Fitting a nanobody to a CooT family nickel-binding protein

The surface this nanobody covers is built from beta strands and their adjoining loops. It offers exposed backbone for hydrogen bonding and a patch of leucine, valine and methionine, bordered by charged side chains. It belongs to a CooT family nickel-binding protein from Methanomassiliicoccales.

Target sequence: MCRSTVYMSTKEGVLELVQNAVRLNLEDDLLIIIDDVGERLELRNVRIQEVNLISNNIVLAKDPSEN

Starting nanobody: EVQLVESGGGVVQPGGSLRLSCAASGFTISDYFLYWYRQAAGIERELIASISSRGRKLYVDSVKGRFTISRDNSENTMYLQMNSLRAEDTGLYYCAKAKRPDRNGVFYFDEEDLVWGQGTLVTVSS

Here is the predicted structure of the unmutated complex.
């Protein structure tokens, strides 16, 4: 049973995005997170900062917009 | 004409509670990711909470368990219930909406992708 908590690193602290993520898909500039009940969260302009395989935590950070 | 108007800020003692309101006009709030940011003196404003069009609620760890984001679609108004307030919660609180509708749950972190209210001041002092 592999479930990950996905966070966004911010200056205020860590924003918890998804508690029970089971899939992350990267499609072009879109990161799609799917949880254990099939709910989706889609994020643009983010990068994966850390994946901790012991704690099952994934930390994202903002990627600067290039408009 | 899109407009966001915050209210409900004030002076409160540590341990107290406040409820902020964000009255929206010119758009239907249930179609958008909505956001609360706060700005302490001398720093840039930072995201503290968000609610998706489908009702998914997001919080930074510093407020999780103390603050509750919600909305009332019939009043086109978003709320932030703030409990167990601390001195470090002092700041100017802004509501914001994504410029684009939340059809697929897209969360925007860049401030340039958001439309902002004017802010409401919360002061927590003993």
């Amino acid at each position: 049973m592999c479930r990950s908590t996905v966070y966004m690193s911010t200056k205020e602290g860590v924003l918890e995005l998804v508690q029970n993520a089971v899939r992350l898909n990267l499609e072009d500039d879109l990161l799609i997170i799917i949880d254990d009940v099939g709910e989706r969260l889609e994020l643009r302009n983010v990068r994966i900062q850390e994946v901790n395989l012991i704690s099952n935590n994934i930390v994202l950070a903002k990627d600067p917009s290039e408009n | 004409e899109v407009q966001l108007v915050e209210s409900g800020g004030g002076v409160v003692q540590p341990g107290g509670s406040l409820r902020l309101s964000c009255a929206a006009s010119g758009f239907t709030i249930s179609d958008y990711f909505l956001y609360w940011y706060r700005q302490a003196a001398g720093i840039e404003r930072e995201l503290i909470a968000s609610i998706s069009s489908r009702g998914r609620k997001l919080y930074v760890d510093s407020v999780k368990g103390r603050f509750t984001i919600s909305r009332d679609n019939s009043e086109n108004t978003m709320y932030l219930q703030m409990n167990s307030l601390r001195a470090e919660d002092t700041g100017l609180y802004y509501c914001a909406k994504a410029k684009r509708p939340d059809r697929n749950g897209v969360f925007y972190f860049d401030e340039e992708d958001l439309v902002w209210g004017q802010g409401t001041l919360v002061t927590v002092s003993s």

Numbering runs sequentially along each chain, without an antibody scheme, and residues belong to the nanobody unless marked as the target's. All structures and effects on binding here are computed, and none has been tested experimentally. Each step makes replacements in the current lead, the best design so far.

Q: What happens with F107R and F109V in CDR3?

A: The pair is predicted to destabilize the complex. F107 lies against target L15 and L43, while F109 contacts target M8, L15, L43, V46 and K62. The variant has no reliable pose, but adding a charge and shrinking a side chain probably suit this greasy patch poorly.

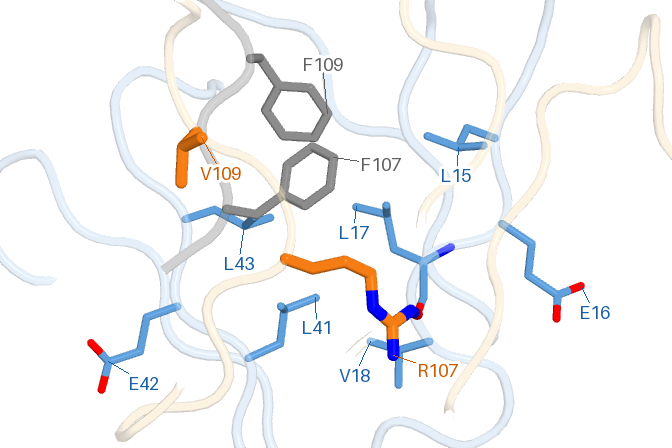
F107R and F109V near target L15, L41 and L43, with old side chains gray, new ones orange and target residues blue. Each close-up shows one of several predicted models, with close polar atoms joined by dashes; a bond that most other predictions lack is treated as absent in the text.

Q: What about N104Y and G105E, earlier in that loop?

A: Predicted binding is essentially unchanged, so the starting design stays. E105 keeps glycine's backbone hydrogen bond with target E42 and adds packing on target L41. Y104, however, only grazes target R40 and E42, where asparagine packed on the latter, so gains and losses may cancel.

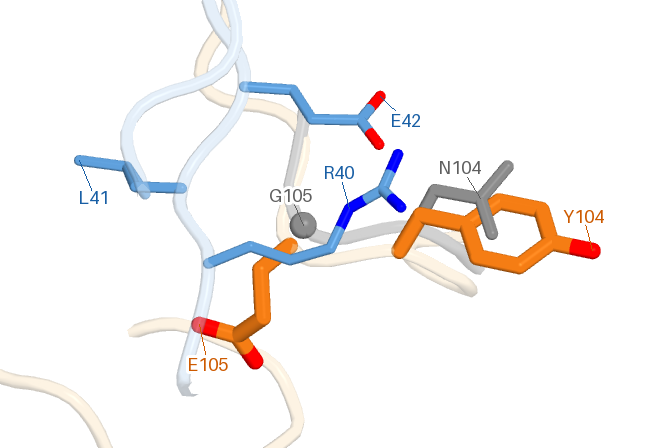
G105E and N104Y beside target R40, L41 and E42.

Q: How do L58I in CDR2 and D110H in CDR3 fare?

A: They are expected to enhance affinity, and both enter the current lead. Leucine touched target L17, and the differently branched isoleucine also reaches target L15. Position 110 trades a hydrogen bond to target N45 and a salt bridge with target K62 for a bond to the backbone of target D63 and packing on target S65. Either replacement could be responsible.

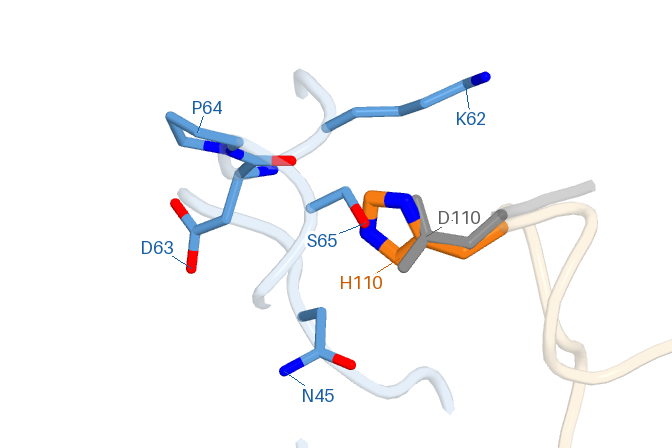
D110H with target N45, K62, D63 and S65.

Q: What follows from R54G and Y59T in CDR2, plus F109H?

A: The calculation strongly disfavors them and cannot place the nanobody reliably. R54 and Y59 only brush the target, so the likelier cause is putting polar histidine where F109 meets hydrophobic side chains.

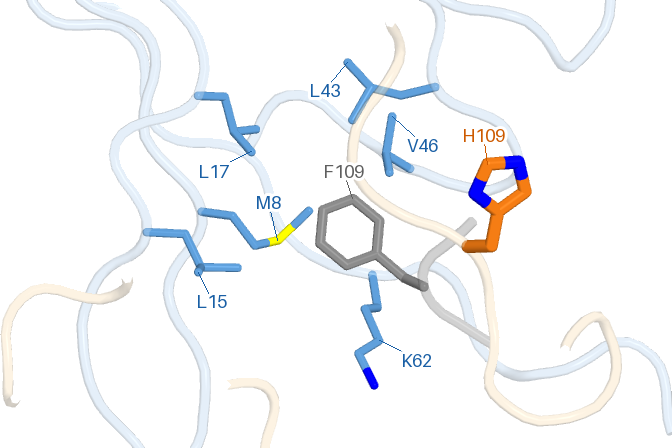
F109H, overlaid on the earlier pose, among target M8, L43 and V46.

Q: And Y59W, Y108D and F109W?

A: These are predicted to diminish binding sharply, leaving no dependable pose. Y108 has no steady target contact and Y59 very little. Tryptophan keeps position 109 aromatic but may be too bulky for the space between target M8, L43 and V46.

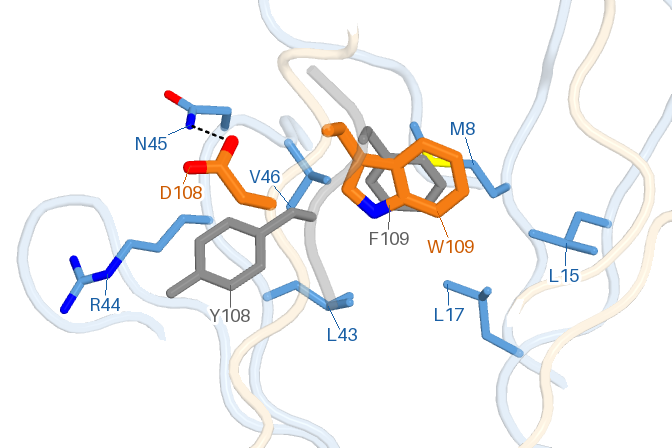
F109W and Y108D near target M8, L43, R44 and V46.

Q: What do R56Q and Y59R do in CDR2?

A: A large reduction in affinity is expected. R56 forms salt bridges with target D35 and E39 and hydrogen bonds to the backbone of target L17. The new contacts are uncertain, but neutral glutamine cannot form salt bridges, and an arginine at 59 apparently does not compensate.

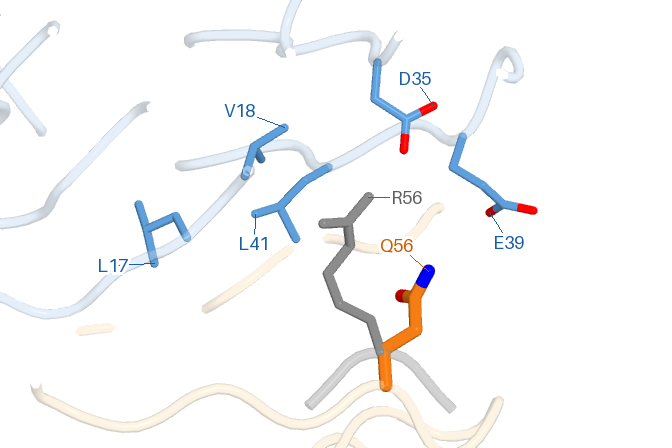
R56Q with target L17, D35 and E39.

Q: How about R56V with I58G?

A: This combination is predicted to destabilize the complex greatly, and no clear pose emerges. Valine lacks arginine's reach and charge, while glycine removes the side chain resting on target L15 and L17. Both losses plausibly matter.

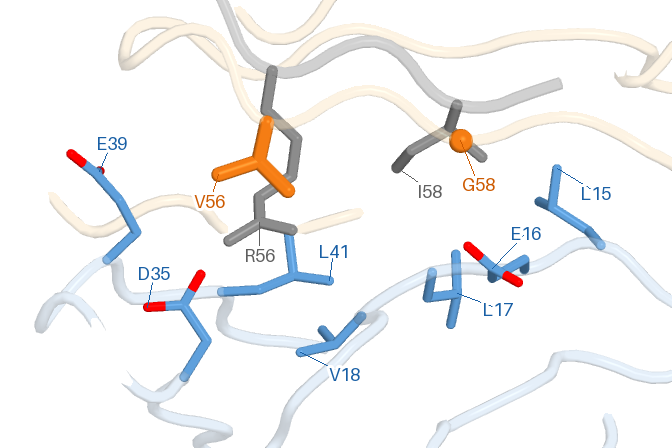
R56V and I58G near target L15, L17, D35 and E39.

Q: What comes of F33V in CDR1 together with I58K?

A: The pair is disfavored by the calculation. F33 covers target L41, and I58 sits against target L15 and L17. Although the variant's placement is unresolved, a smaller valine and a charged lysine seem poor partners for these leucines.

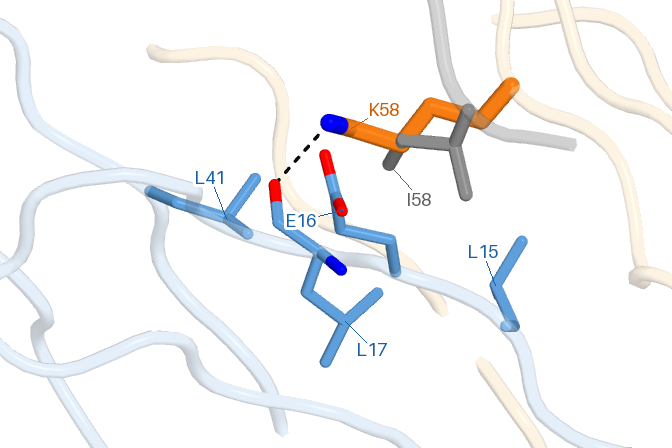
I58K beside target L15, L17 and L41.

Q: How does the current lead respond to R56Y and G105I?

A: Binding is predicted to diminish greatly, with no trustworthy pose. Tyrosine cannot reproduce arginine's charge pairing with target D35 and E39. Branched isoleucine might also disturb the backbone bond between position 105 and target E42.

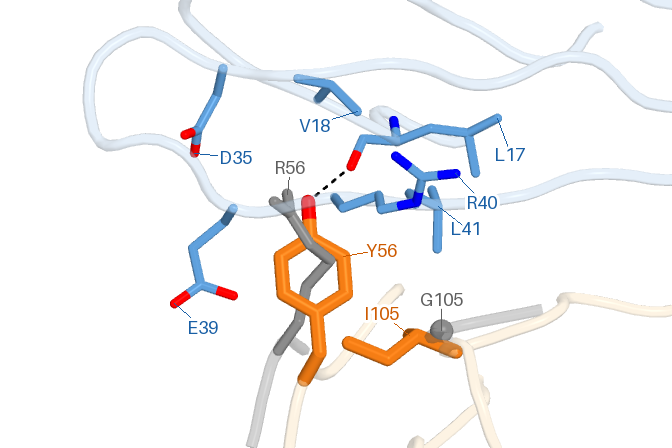
R56Y and G105I near target D35, E39, R40 and L41.

Q: What if R54G accompanies I58L, a return to leucine?

A: Together they are expected to reduce affinity. L58 keeps target L17 but loses target L15, as does framework residue L47, and G54 gives up a faint contact with target E39. This fits a preference for isoleucine at 58 without isolating it.

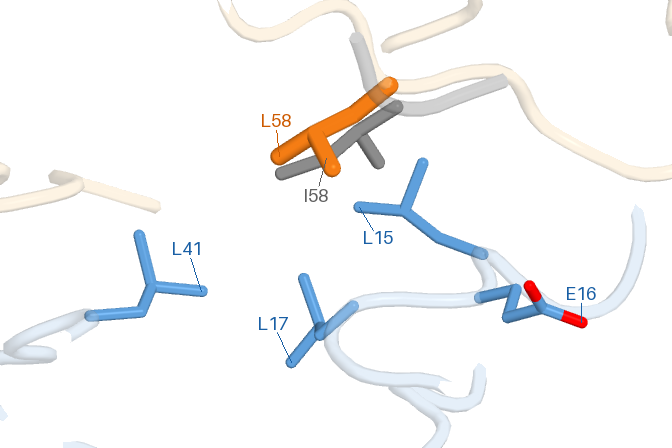
I58L with target L15, E16 and L17.

Q: What is the effect of F109G and H110L?

A: The calculation disfavors them heavily and settles on no pose. Glycine probably leaves the hydrophobic patch uncovered, and leucine's side chain cannot replace histidine's hydrogen bond to the backbone of target D63.

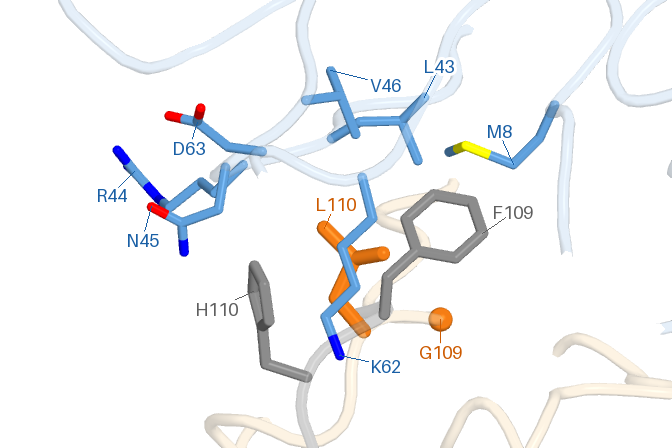
F109G and H110L among target M8, L43, K62 and D63.

Q: Where do R56G, Y108Q and H110V take the design?

A: They are predicted to destabilize the complex severely. No reliable structure shows why, but the replacements remove R56's salt bridges and H110's polar ring. Y108, lacking a steady partner, is the least likely cause.

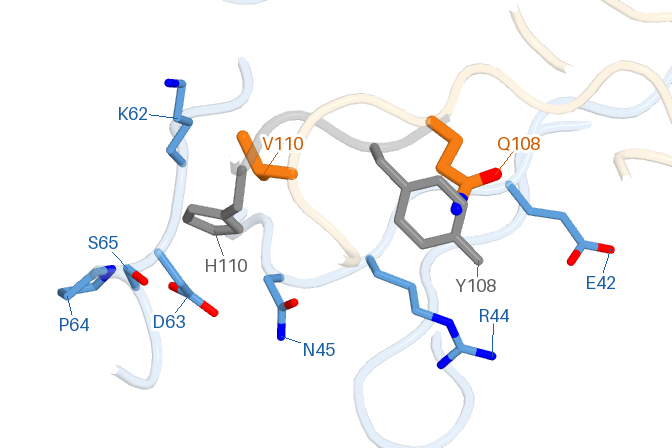
H110V and Y108Q, overlaid on the earlier pose, near target R44, D63 and S65.

Q: What happens when CDR3 takes G105E and V106D?

A: The pair is predicted to boost binding and joins the current lead. E105 again adds packing on target L41 while keeping the backbone bond with target E42. R56 shifts to target L41 and the backbone of target R40, giving up its salt bridges. Where valine packed on target E42, D106 now places like charges close together, so the contacts do not fully explain the gain.

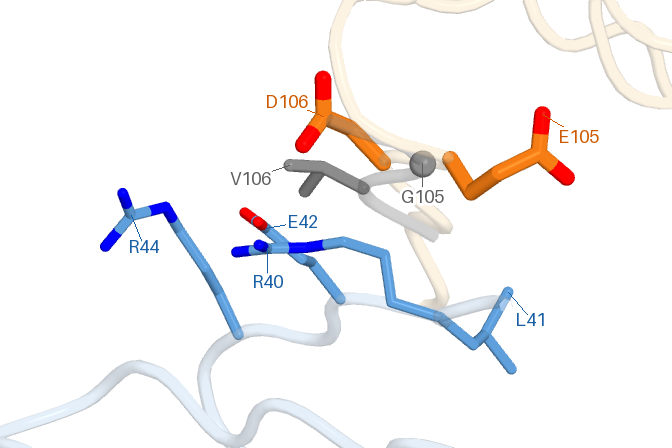
G105E and V106D beside target R40, L41 and E42.

Q: How do N104Y, D106V and F107M work out?

A: This set is favored by the calculation and carried forward. Restoring valine replaces the likely repulsion with packing on target E42, which Y104 hardly touches. Flexible M107 keeps phenylalanine's contact with target L43 and its backbone bond with target E42, and extends the backbone pairing to target R44. Y108 now rests on target R44 too, suggesting a better seated loop, though no single replacement can be credited.

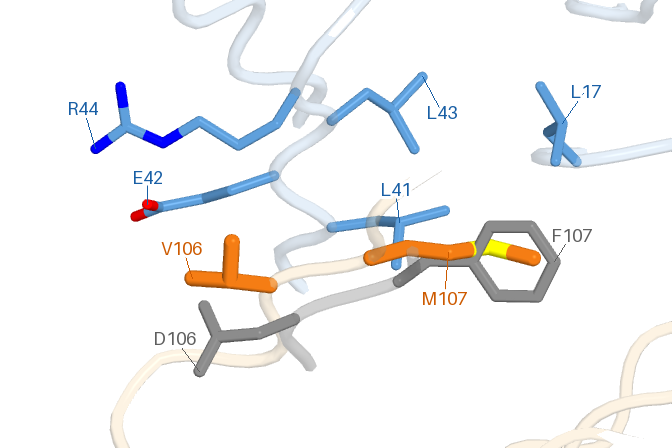
F107M and D106V along target L41, E42, L43 and R44.

Q: What about V106N with H110Y?

A: Expected affinity drops steeply, and the pose becomes uncertain. In the current lead, H110 fits among target N45, D63 and S65, hydrogen bonding with target N45 and D63. Tyrosine may be too large there, while asparagine may pack less well than valine on target E42.

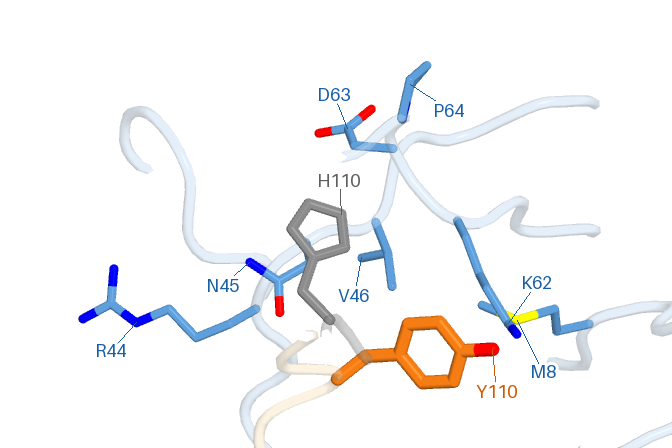
H110Y, overlaid on the earlier pose, near target N45, K62 and D63.

Q: How do the conservative replacements R56K and F109Y fare?

A: They are predicted to diminish binding drastically, with no credible placement. Lysine keeps the charge but may miss arginine's hydrogen bond to the backbone of target R40. Tyrosine adds a hydroxyl that could be costly to bury near target M8, L43 and V46.

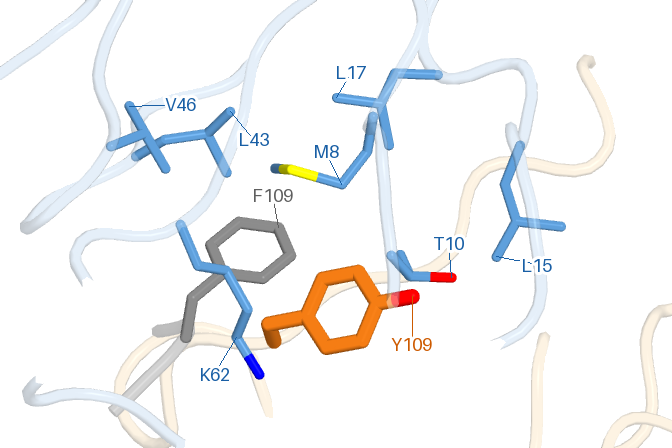
F109Y among target M8, L43, V46 and K62.

Q: What results from E105K, M107D and H110T?

A: The calculation strongly disfavors the set, and its contacts cannot be read reliably. Aspartate would put a charge where methionine meets target L43, and threonine is probably too short for histidine's contacts. The charge reversal at 105 may contribute.

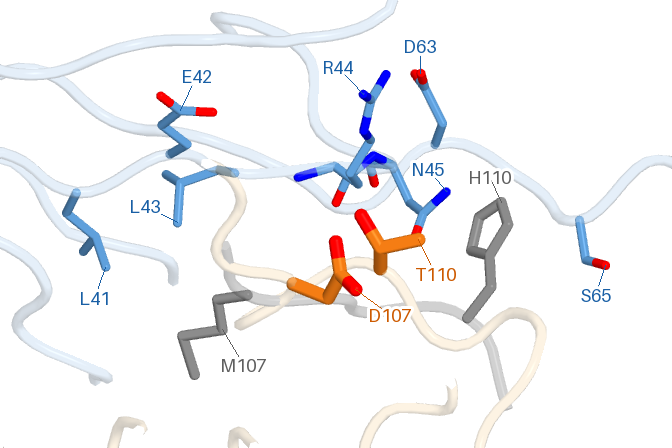
H110T and M107D, overlaid on the earlier pose, with target L43, N45 and D63.

Q: And M107L with H110D?

A: These are expected to reduce affinity. L107 still contacts target L43 but loses the backbone bond with target R44. D110 bonds to target N45 and regains its salt bridge with target K62, yet gives up target D63 and S65, while framework E46 loses its own bridge to that lysine. The restored charge pair apparently does not cover these losses.

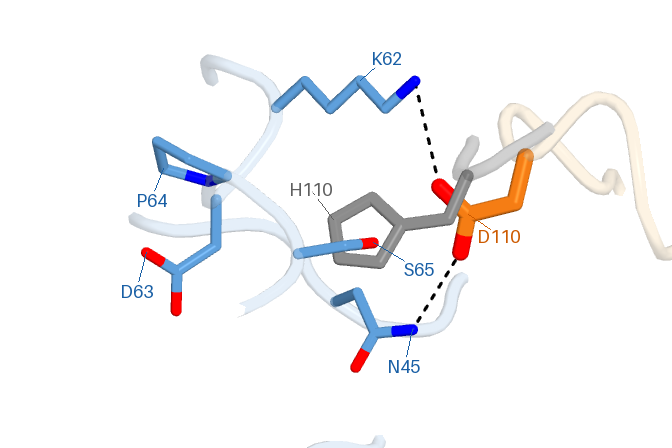
H110D beside target N45, K62, D63 and S65.

Q: What do F109E and D113N do in CDR3?

A: They are predicted to destabilize the complex greatly, leaving no convincing pose. D113 only skims target N45, so the likelier cause is a charged glutamate replacing the ring that lies against target M8, L43 and V46.

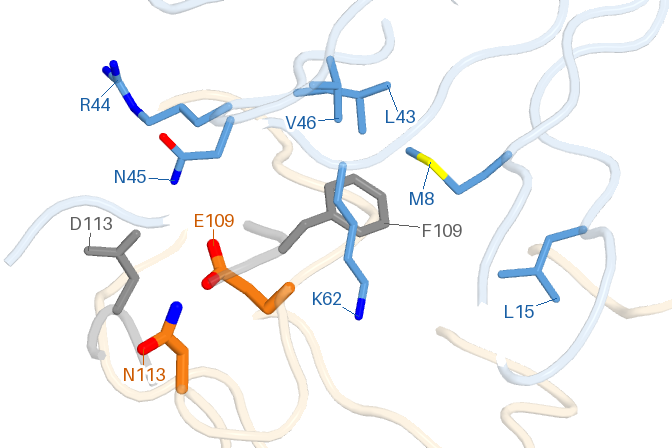
F109E and D113N near target M8, L43, N45 and V46.

The best design overall comes from step 14. It carries L58I, N104Y, G105E, F107M and D110H, and the calculation strongly favors it over the start, with a confidently modeled interface.

Final nanobody: EVQLVESGGGVVQPGGSLRLSCAASGFTISDYFLYWYRQAAGIERELIASISSRGRKIYVDSVKGRFTISRDNSENTMYLQMNSLRAEDTGLYYCAKAKRPDRYEVMYFHEEDLVWGQGTLVTVSS

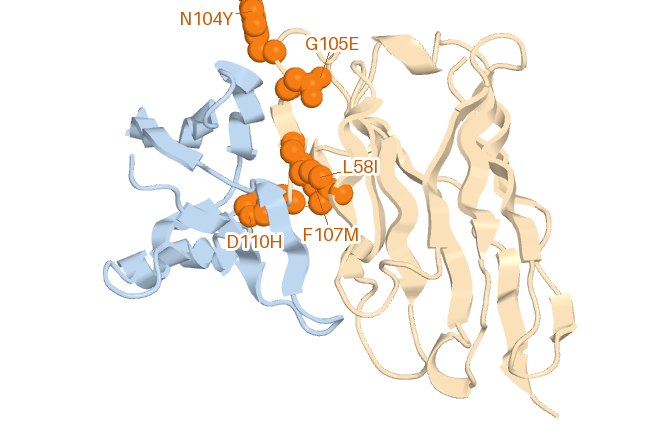
The final complex, with the target pale blue, the nanobody pale orange and side chains that differ from the start as orange spheres.

The predictions favor a CDR3 that pairs its backbone with target E42 and R44, with E105 against target L41, valine at 106 and flexible, hydrophobic methionine at 107. They favor phenylalanine at 109 for the patch around target M8, L43 and V46, and histidine at 110 for hydrogen bonds to target N45 and D63. Elsewhere they favor arginine at 56 and hydrophobic F33 and I58 against the target's leucines. Framework residues, including R38, D61 and K64, hold target E12, V14 and E16 and are never varied.

The models argue against charges at 58, 107 or 109, and against replacing R56 or F109 even with close relatives. Every step combines replacements, so these preferences are inferences, best supported at 56, 109 and 110, where varied alternatives are repeatedly disfavored.